The target is a stress-response A/B barrel domain-containing protein from Lewinella sp. 4G2.

Target sequence, possibly a single domain: MIHTVYFWLKEELTEAERSNFVAGASALATAPTVLHFYGGGPAPTEERDVTDHSFDYSIHLHFASVPDQKLYQDDPVHLKFVEEQAHKFATVKVFDSLA

Starting antibody Fv, numbered sequentially along each chain: VH: QVQLVESGGGVVQPGRSLRLSCAASGFDMRWFEMHWVRQAPGKGLEWVALITMKGANKYYSDSVKGRFTISRDNSKNTLYLQLKSLRPDDTAVYYCVGEDYFAPPGERFHWGQGTLVTVSS VL: DIQMTQSPSSLSASIGDRVTITCRASRHISSDLNWYQHKPGRAPKLLIYEASSLAAGVPSRFSGSGSGTDFTFTISSLQPEDFATYYCQQYNSRLLAFGGGTKVDIK

Predicted complex (target, then binder):
Amino acid sequence: MIHTVYFWLKEELTEAERSNFVAGASALATAPTVLHFYGGGPAPTEERDVTDHSFDYSIHLHFASVPDQKLYQDDPVHLKFVEEQAHKFATVKVFDSLA
Amino acid sequence: QVQLVESGGGVVQPGRSLRLSCAASGFDMRWFEMHWVRQAPGKGLEWVALITMKGANKYYSDSVKGRFTISRDNSKNTLYLQLKSLRPDDTAVYYCVGEDYFAPPGERFHWGQGTLVTVSS
Amino acid sequence: DIQMTQSPSSLSASIGDRVTITCRASRHISSDLNWYQHKPGRAPKLLIYEASSLAAGVPSRFSGSGSGTDFTFTISSLQPEDFATYYCQQYNSRLLAFGGGTKVDIK
Repeated sequence: MIHTVYFWLKEELTEAERSNFVAGASALATAPTVLHFYGGGPAPTEERDVTDHSFDYSIHLHFASVPDQKLYQDDPVHLKFVEEQAHKFATVKVFDSLA
Repeated sequence: QVQLVESGGGVVQPGRSLRLSCAASGFDMRWFEMHWVRQAPGKGLEWVALITMKGANKYYSDSVKGRFTISRDNSKNTLYLQLKSLRPDDTAVYYCVGEDYFAPPGERFHWGQGTLVTVSS
Repeated sequence: DIQMTQSPSSLSASIGDRVTITCRASRHISSDLNWYQHKPGRAPKLLIYEASSLAAGVPSRFSGSGSGTDFTFTISSLQPEDFATYYCQQYNSRLLAFGGGTKVDIK
């Protein structure tokens, strides 16, 4: 199961606040049920009608099961991320898929 | 349905203390930043305080800093405001306000109906 | 902290009048601005969110515009139920701030 999140951050954030967000997001890899973690900004691929490079950062988390993603949601590592970073979000989109 | 209900308002003398409560129902408050907002008679809305989702950080307006303490108990789905060293200009309706960073923009803020605090000698 | 300057503080108008209220933020807040209607004894009611979007169930005579620092709220044709106090509120910063309010009274 792959939990994918795209973040659009507030335009007014400083570079220090943006760097702190990236560090906070990277720490999510340490939550107990996360098997694999990838994080990054938009890649410089060709602009097409179906591409959306407008997000600021994305995270991609692999869980063994839907229940393991639920345990992640309630984990102290995830709660710390939300507490410290959620006020920076302009828009958030979540895509959960079977894999 | 999201619902916030304040309680604990009343008439108190200057210098005294009062504790306000806000009971949340229909949602899990731990995913919300929580605020208190007040309106004194004949005055506008004034932001008072904020507590973060886990309660790790608390922020106050200058008018109440050092006198008011915001707190939360997420296991009871309840927000608190401890009002100490009350002054006549603290007389106001106090609103509990929830902020949901994950909701659609038109559903970001949820308001209680308020509780009246009157500080008079 | 962000300061919100709202004008006018009060106005008198007749039913059918066009009413315009402005807010200015002390720094750029994108479109992170709500407009509320507030009547005594009730919680503030959301009318406009994201500076220009009409809230669910709100009549189309209410509108908002602007971004950045300068924002405008308009009632195109004032109705009897529109006599109230109106507030702008920014949420770009987690330290919320409200405009001083505009009391709309019958002329």

All structures and outcomes here are computed rather than measured, with each effect judged by comparing predicted interfaces.

The first design changes heavy M to P at position 53 and K to L at 54, plus light D to M at 32 and N to L at 92. It ranks higher than the start and becomes the template. Heavy P53 still rests on target V82 but loses a backbone hydrogen bond to E83, while heavy L54 keeps lysine's contacts with L79 and E83. Light D32 sat near the similarly charged target E12; methionine instead packs against K10 and A90, plausibly relieving repulsion. Light L92 trades a hydrogen bond to E12 for packing.

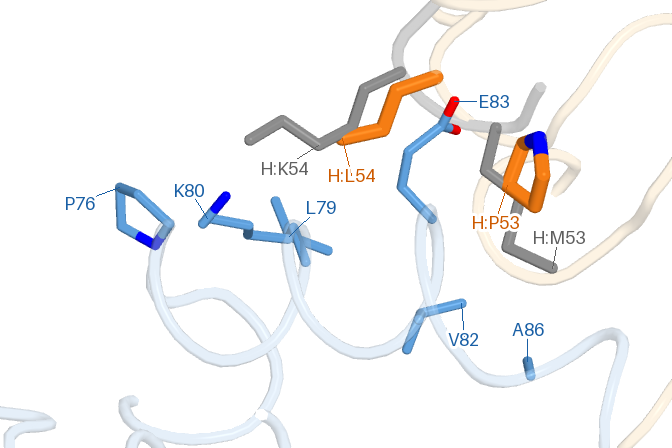
Heavy K54L and M53P near target L79, V82 and E83, with old side chains gray, new ones orange and target residues blue. Dashes in these pictures mark polar contacts in a single prediction; the text counts only contacts that most of the models share.

Next come heavy T to S at position 52, A to K at 56 and N to V at 57. Binding is predicted to improve, so all three enter the template. Heavy S52 preserves the hydrogen bond to target E83, K56 keeps alanine's backbone bond and packing there, and position 57 remains peripheral. Lysine may complement the glutamate's charge, but the unchanged contacts don't explain the gain.

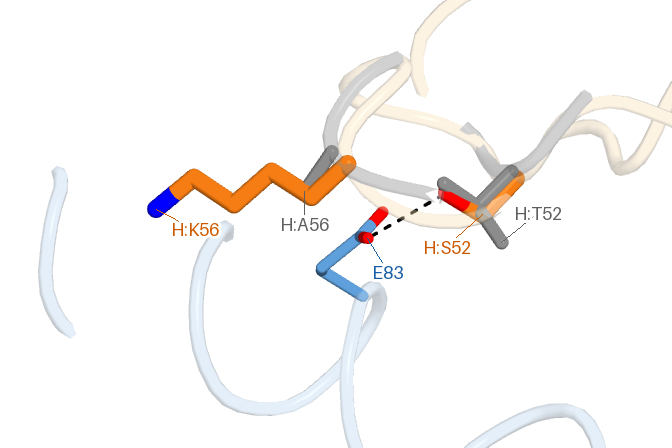
Heavy A56K and T52S beside target E83.

Changing heavy R to K at position 30 and R to L at 108, with light R to Y at 94, ranks far lower. The model cannot place the antibody confidently. In the template, heavy R30 forms a salt bridge with target D74, heavy R108 bonds to the backbone of F89 and A90, and light R94 lies against H87. Leucine's side chain cannot make such hydrogen bonds, which may contribute.

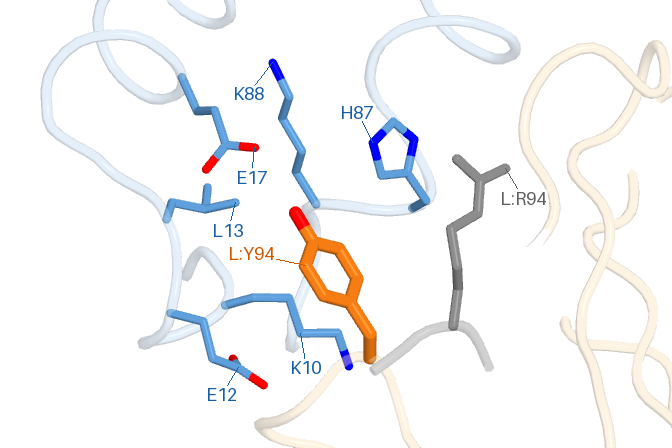
Light R94Y near target K10 and H87.

With heavy L to R at position 54, and light R to Y at 27 and S to Q at 30, the antibody is less likely to bind, by the model. Heavy R54 retains leucine's contacts and reaches target K80. Light Q30 packs on target E11 and bonds to its backbone, while light position 27 still only grazes E12. The added contacts bring no net benefit, perhaps because arginine puts positive charge beside K80.

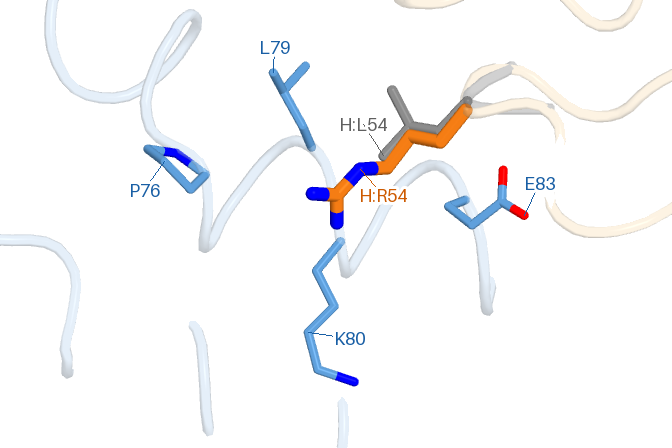
Heavy L54R among target L79, K80 and E83.

Heavy G to D at position 55 and Y to H at 101, combined with light Y to R at 91, are predicted to impair binding severely. No reliable pose emerges. Heavy Y101 had packed against target A86 and H87, and histidine offers a smaller ring. The other substitutions could bring like charges together: heavy D55 near target E83, and light R91 near target K10.

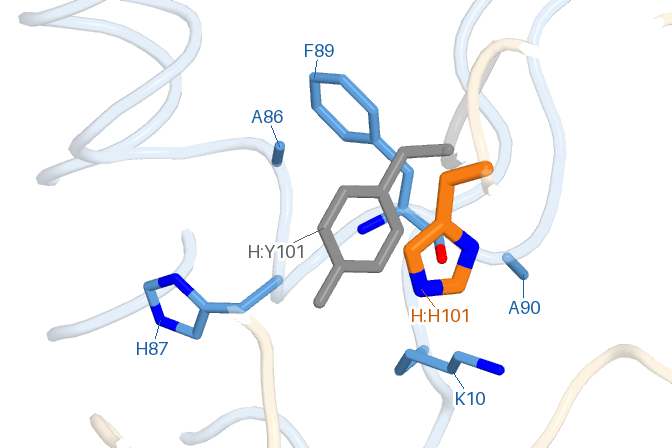
Heavy Y101H with target A86 and H87.

The next design has heavy L to I at position 54, plus light S to G at 30 and M to Y at 32. It ranks much lower. Heavy I54 holds target E83 but loses L79, so side-chain shape may matter here. Light G30 gives up a faint touch on target E11, and light Y32 covers K10 and A90 as methionine did. These modest changes don't fully explain the drop.

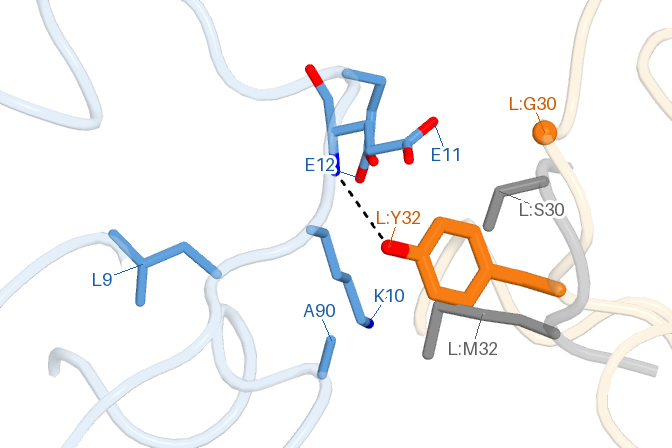
Light M32Y and S30G near target K10, E11 and A90.

Three heavy substitutions follow: P to L at position 53, L to F at 54 and R to Q at 108. The model finds binding far less likely. Heavy L53 gains a backbone bond to target E83 but leaves V82, while F54 keeps leucine's contacts. Heavy Q108 avoids the like charge of target K10 but forfeits the bonds to the F89 and A90 backbone, and light M32 loses A90. The losses seem to outweigh the relief.

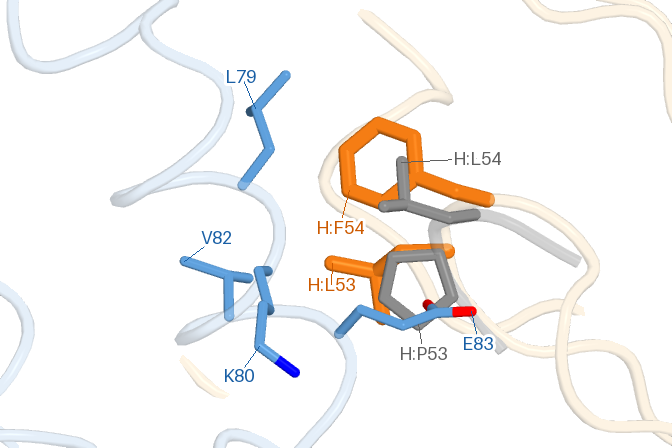
Heavy L54F and P53L beside target L79, V82 and E83.

Heavy R to K at position 30, W to L at 31 and F to V at 32 together rank higher, giving a new template. Heavy K30 keeps the salt bridge to target D74 and adds packing on L79. Heavy L31 only brushes target Q73, H78, L79 and V82, where tryptophan packed, and heavy position 32 stays out of contact. Elsewhere, light E50 gains a hydrogen bond to target T91, while heavy D28 comes near the like-charged D74. The tryptophan's broad contact appears dispensable in this combination.

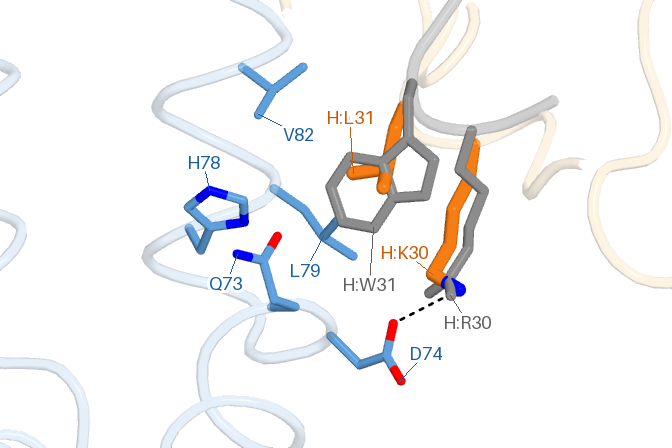
Heavy W31L and R30K by target D74, H78, L79 and V82.

Predicted binding is badly impaired when heavy S to R at position 52 and Y to L at 101 join light M to Q at 32. The pose becomes uncertain. Arginine may be too bulky where heavy S52 bonded to target E83, and heavy L101 lacks the ring that met A86 and H87. Light Q32 is also more polar than the methionine that lay on target K10 and A90.

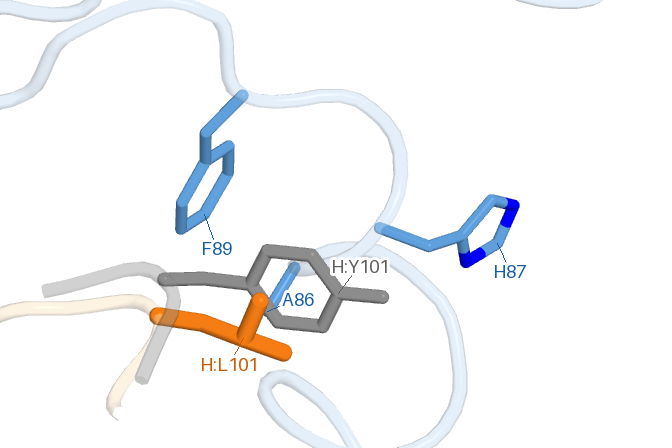
Heavy Y101L near target A86, H87 and F89.

Another design takes heavy D to T at position 28, S to D at 52 and G to N at 55, with light Y to F at 91. It ranks far lower, and the antibody shifts. Heavy D52 loses target E83 and ends up near another acid, E17, while heavy K30 loses its salt bridge to D74. Heavy T28 and N55 make no lasting contact, though light F91 gains a backbone bond to target K10. Repulsion between heavy D52 and target E83 could drive the move.

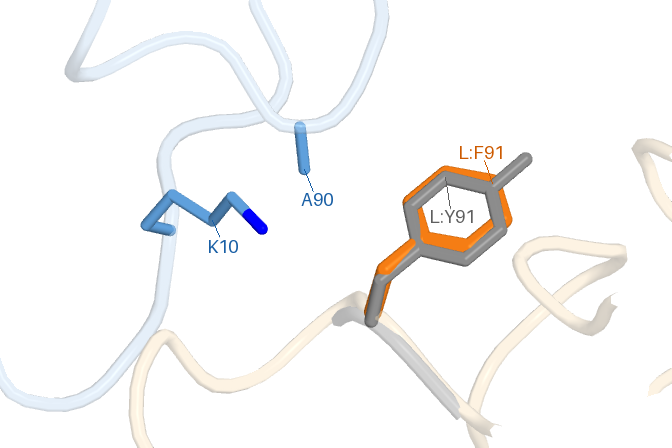
Light Y91F by target K10 and A90, with the old binder overlaid on the new pose.

Heavy S to D at position 52 and Y to S at 101, alongside light Y to R at 91 and R to K at 94, make binding much less likely in the model. There is no trustworthy pose. Aspartate again replaces a hydrogen-bond partner of target E83, and the substitutions at heavy 101 and light 94 shorten side chains that packed on target H87.

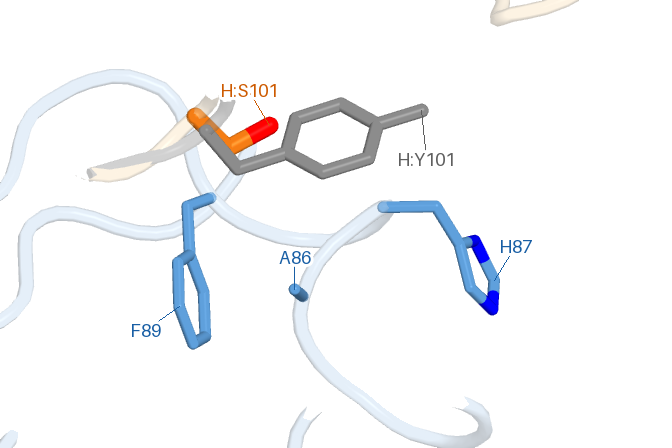
Heavy Y101S near target A86 and H87, overlaid on the template's pose.

The combination of heavy L to V at position 54, heavy Y to F at 101 and light Y to V at 91 ranks lower. Heavy V54 and F101 keep their predecessors' contacts, and light V91 remains marginal to target K10. The cost may be indirect: heavy P53 loses its packing on target E83, light M32 loses A90 and light E50 loses T91.

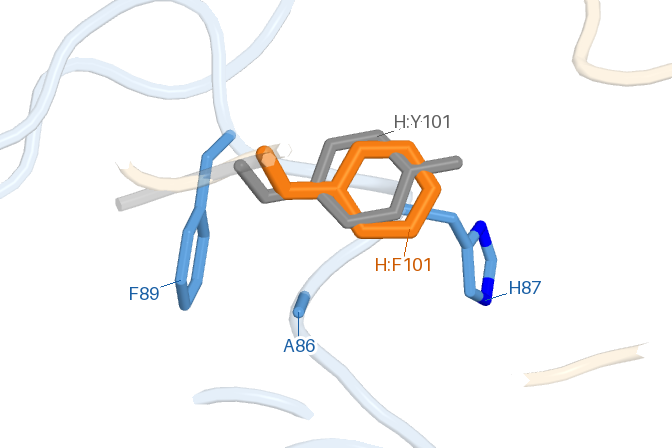
Heavy Y101F beside target A86 and H87.

Heavy F to L at position 102, with light Y to K at 91 and L to P at 92, is predicted to impair binding. Heavy F102 spanned target V82 and F89, but leucine reaches only F89, and heavy P53 also loses V82. Light P92 retains the backbone bond to target K10 without packing on E12, and light K91 hardly meets K10. Thinner hydrophobic coverage is a plausible cause.

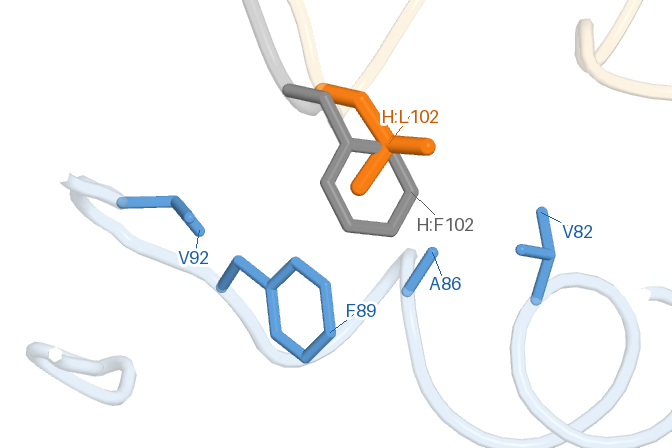
Heavy F102L near target V82 and F89.

A design with heavy L to D at position 54 and G to L at 55, plus light R to S at 94, ranks much lower. The model settles on no dependable pose. Heavy D54 would set an acid against target L79 and E83, probably a poor match for both, and light S94 may be too short to reach H87.

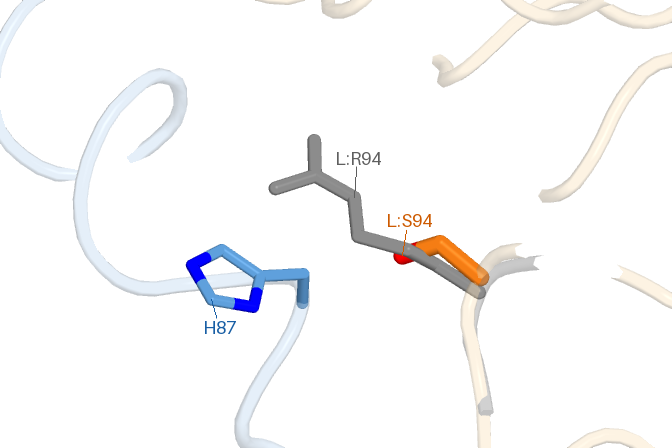
Light R94S near target H87, overlaid on the template's pose.

Substituting heavy K to Y at position 56 and V to Q at 57, with light L to M at 92, leaves the ranking about level, and the template stays. Heavy Y56 keeps the backbone bond and packing with target E83, suggesting that lysine's charge is not essential, and heavy Q57 remains peripheral. Light M92 preserves leucine's contacts and adds packing on target K10.

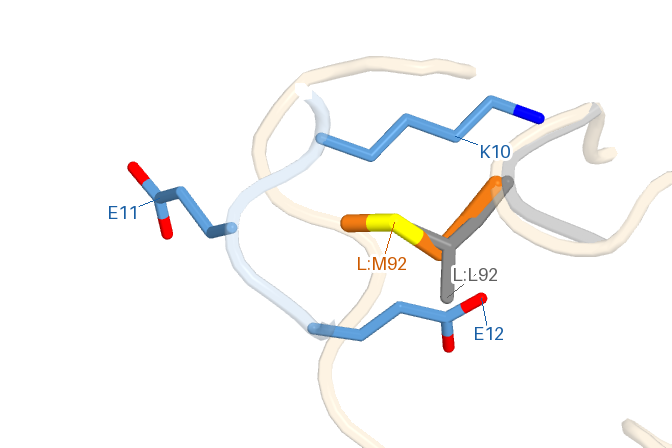
Light L92M with target K10, E11 and E12.

Heavy G to L at position 55, with light S to P at 30 and E to D at 50, makes binding less likely, by the model. Heavy L55 skims target E83 as glycine did, and light P30 maintains packing on E11. Light D50 loses the hydrogen bond to target T91, presumably because aspartate is shorter, and heavy P53 slips off E83.

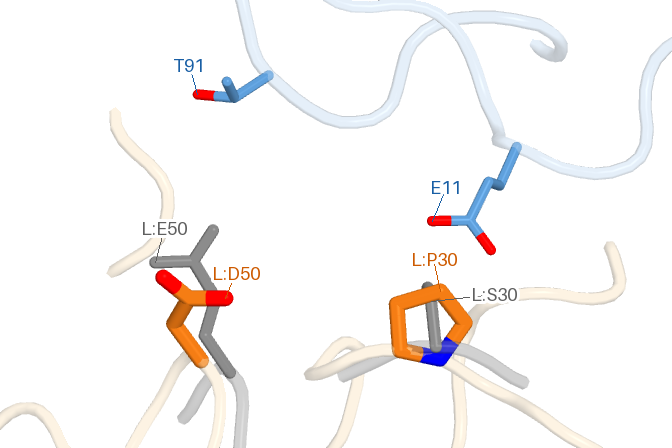
Light S30P and E50D beside target E11 and T91.

The best design is therefore the template carrying heavy K30, L31, V32, S52, P53, L54, K56 and V57, with light M32 and L92. It ranks far higher than the start, with a confidently predicted interface.

Its sequence: VH: QVQLVESGGGVVQPGRSLRLSCAASGFDMKLVEMHWVRQAPGKGLEWVALISPLGKVKYYSDSVKGRFTISRDNSKNTLYLQLKSLRPDDTAVYYCVGEDYFAPPGERFHWGQGTLVTVSS VL: DIQMTQSPSSLSASIGDRVTITCRASRHISSMLNWYQHKPGRAPKLLIYEASSLAAGVPSRFSGSGSGTDFTFTISSLQPEDFATYYCQQYLSRLLAFGGGTKVDIK

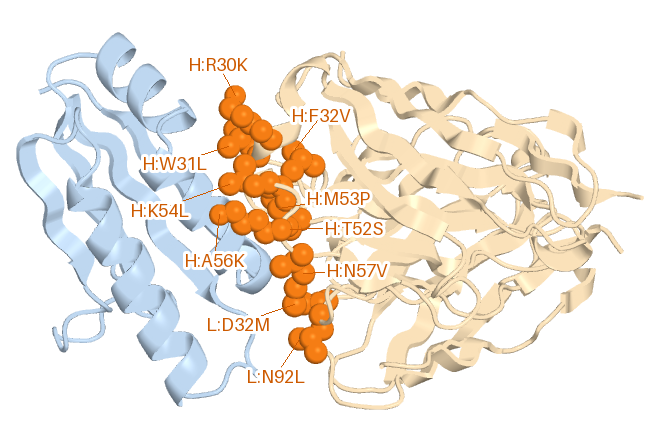
The final complex, with the target pale blue, the binder pale orange and side chains that differ from the start as orange spheres.

Since substitutions always came in groups, the preferences at single positions are inferences. The predictions favor a small hydroxyl side chain at heavy 52 to bond with target E83, supported by the backbone at heavy 54 and 56. Around it, they favor hydrophobic cover on the target helix: heavy P53 on V82, L54 on L79, and aromatic Y101 and F102 across A86, H87, V82 and F89.

Long charged side chains suit the other anchors: heavy K30 for target D74, heavy R108 for the F89 and A90 backbone, light E50 for T91 and light R94 for H87. Toward target K10 and E12, the model favors methionine at light 32 and leucine or methionine at light 92. It disfavors designs that put acids near target E83, shrink the aromatics at heavy 101 and 102, or replace heavy G55 or light Y91, although those last two make little direct contact.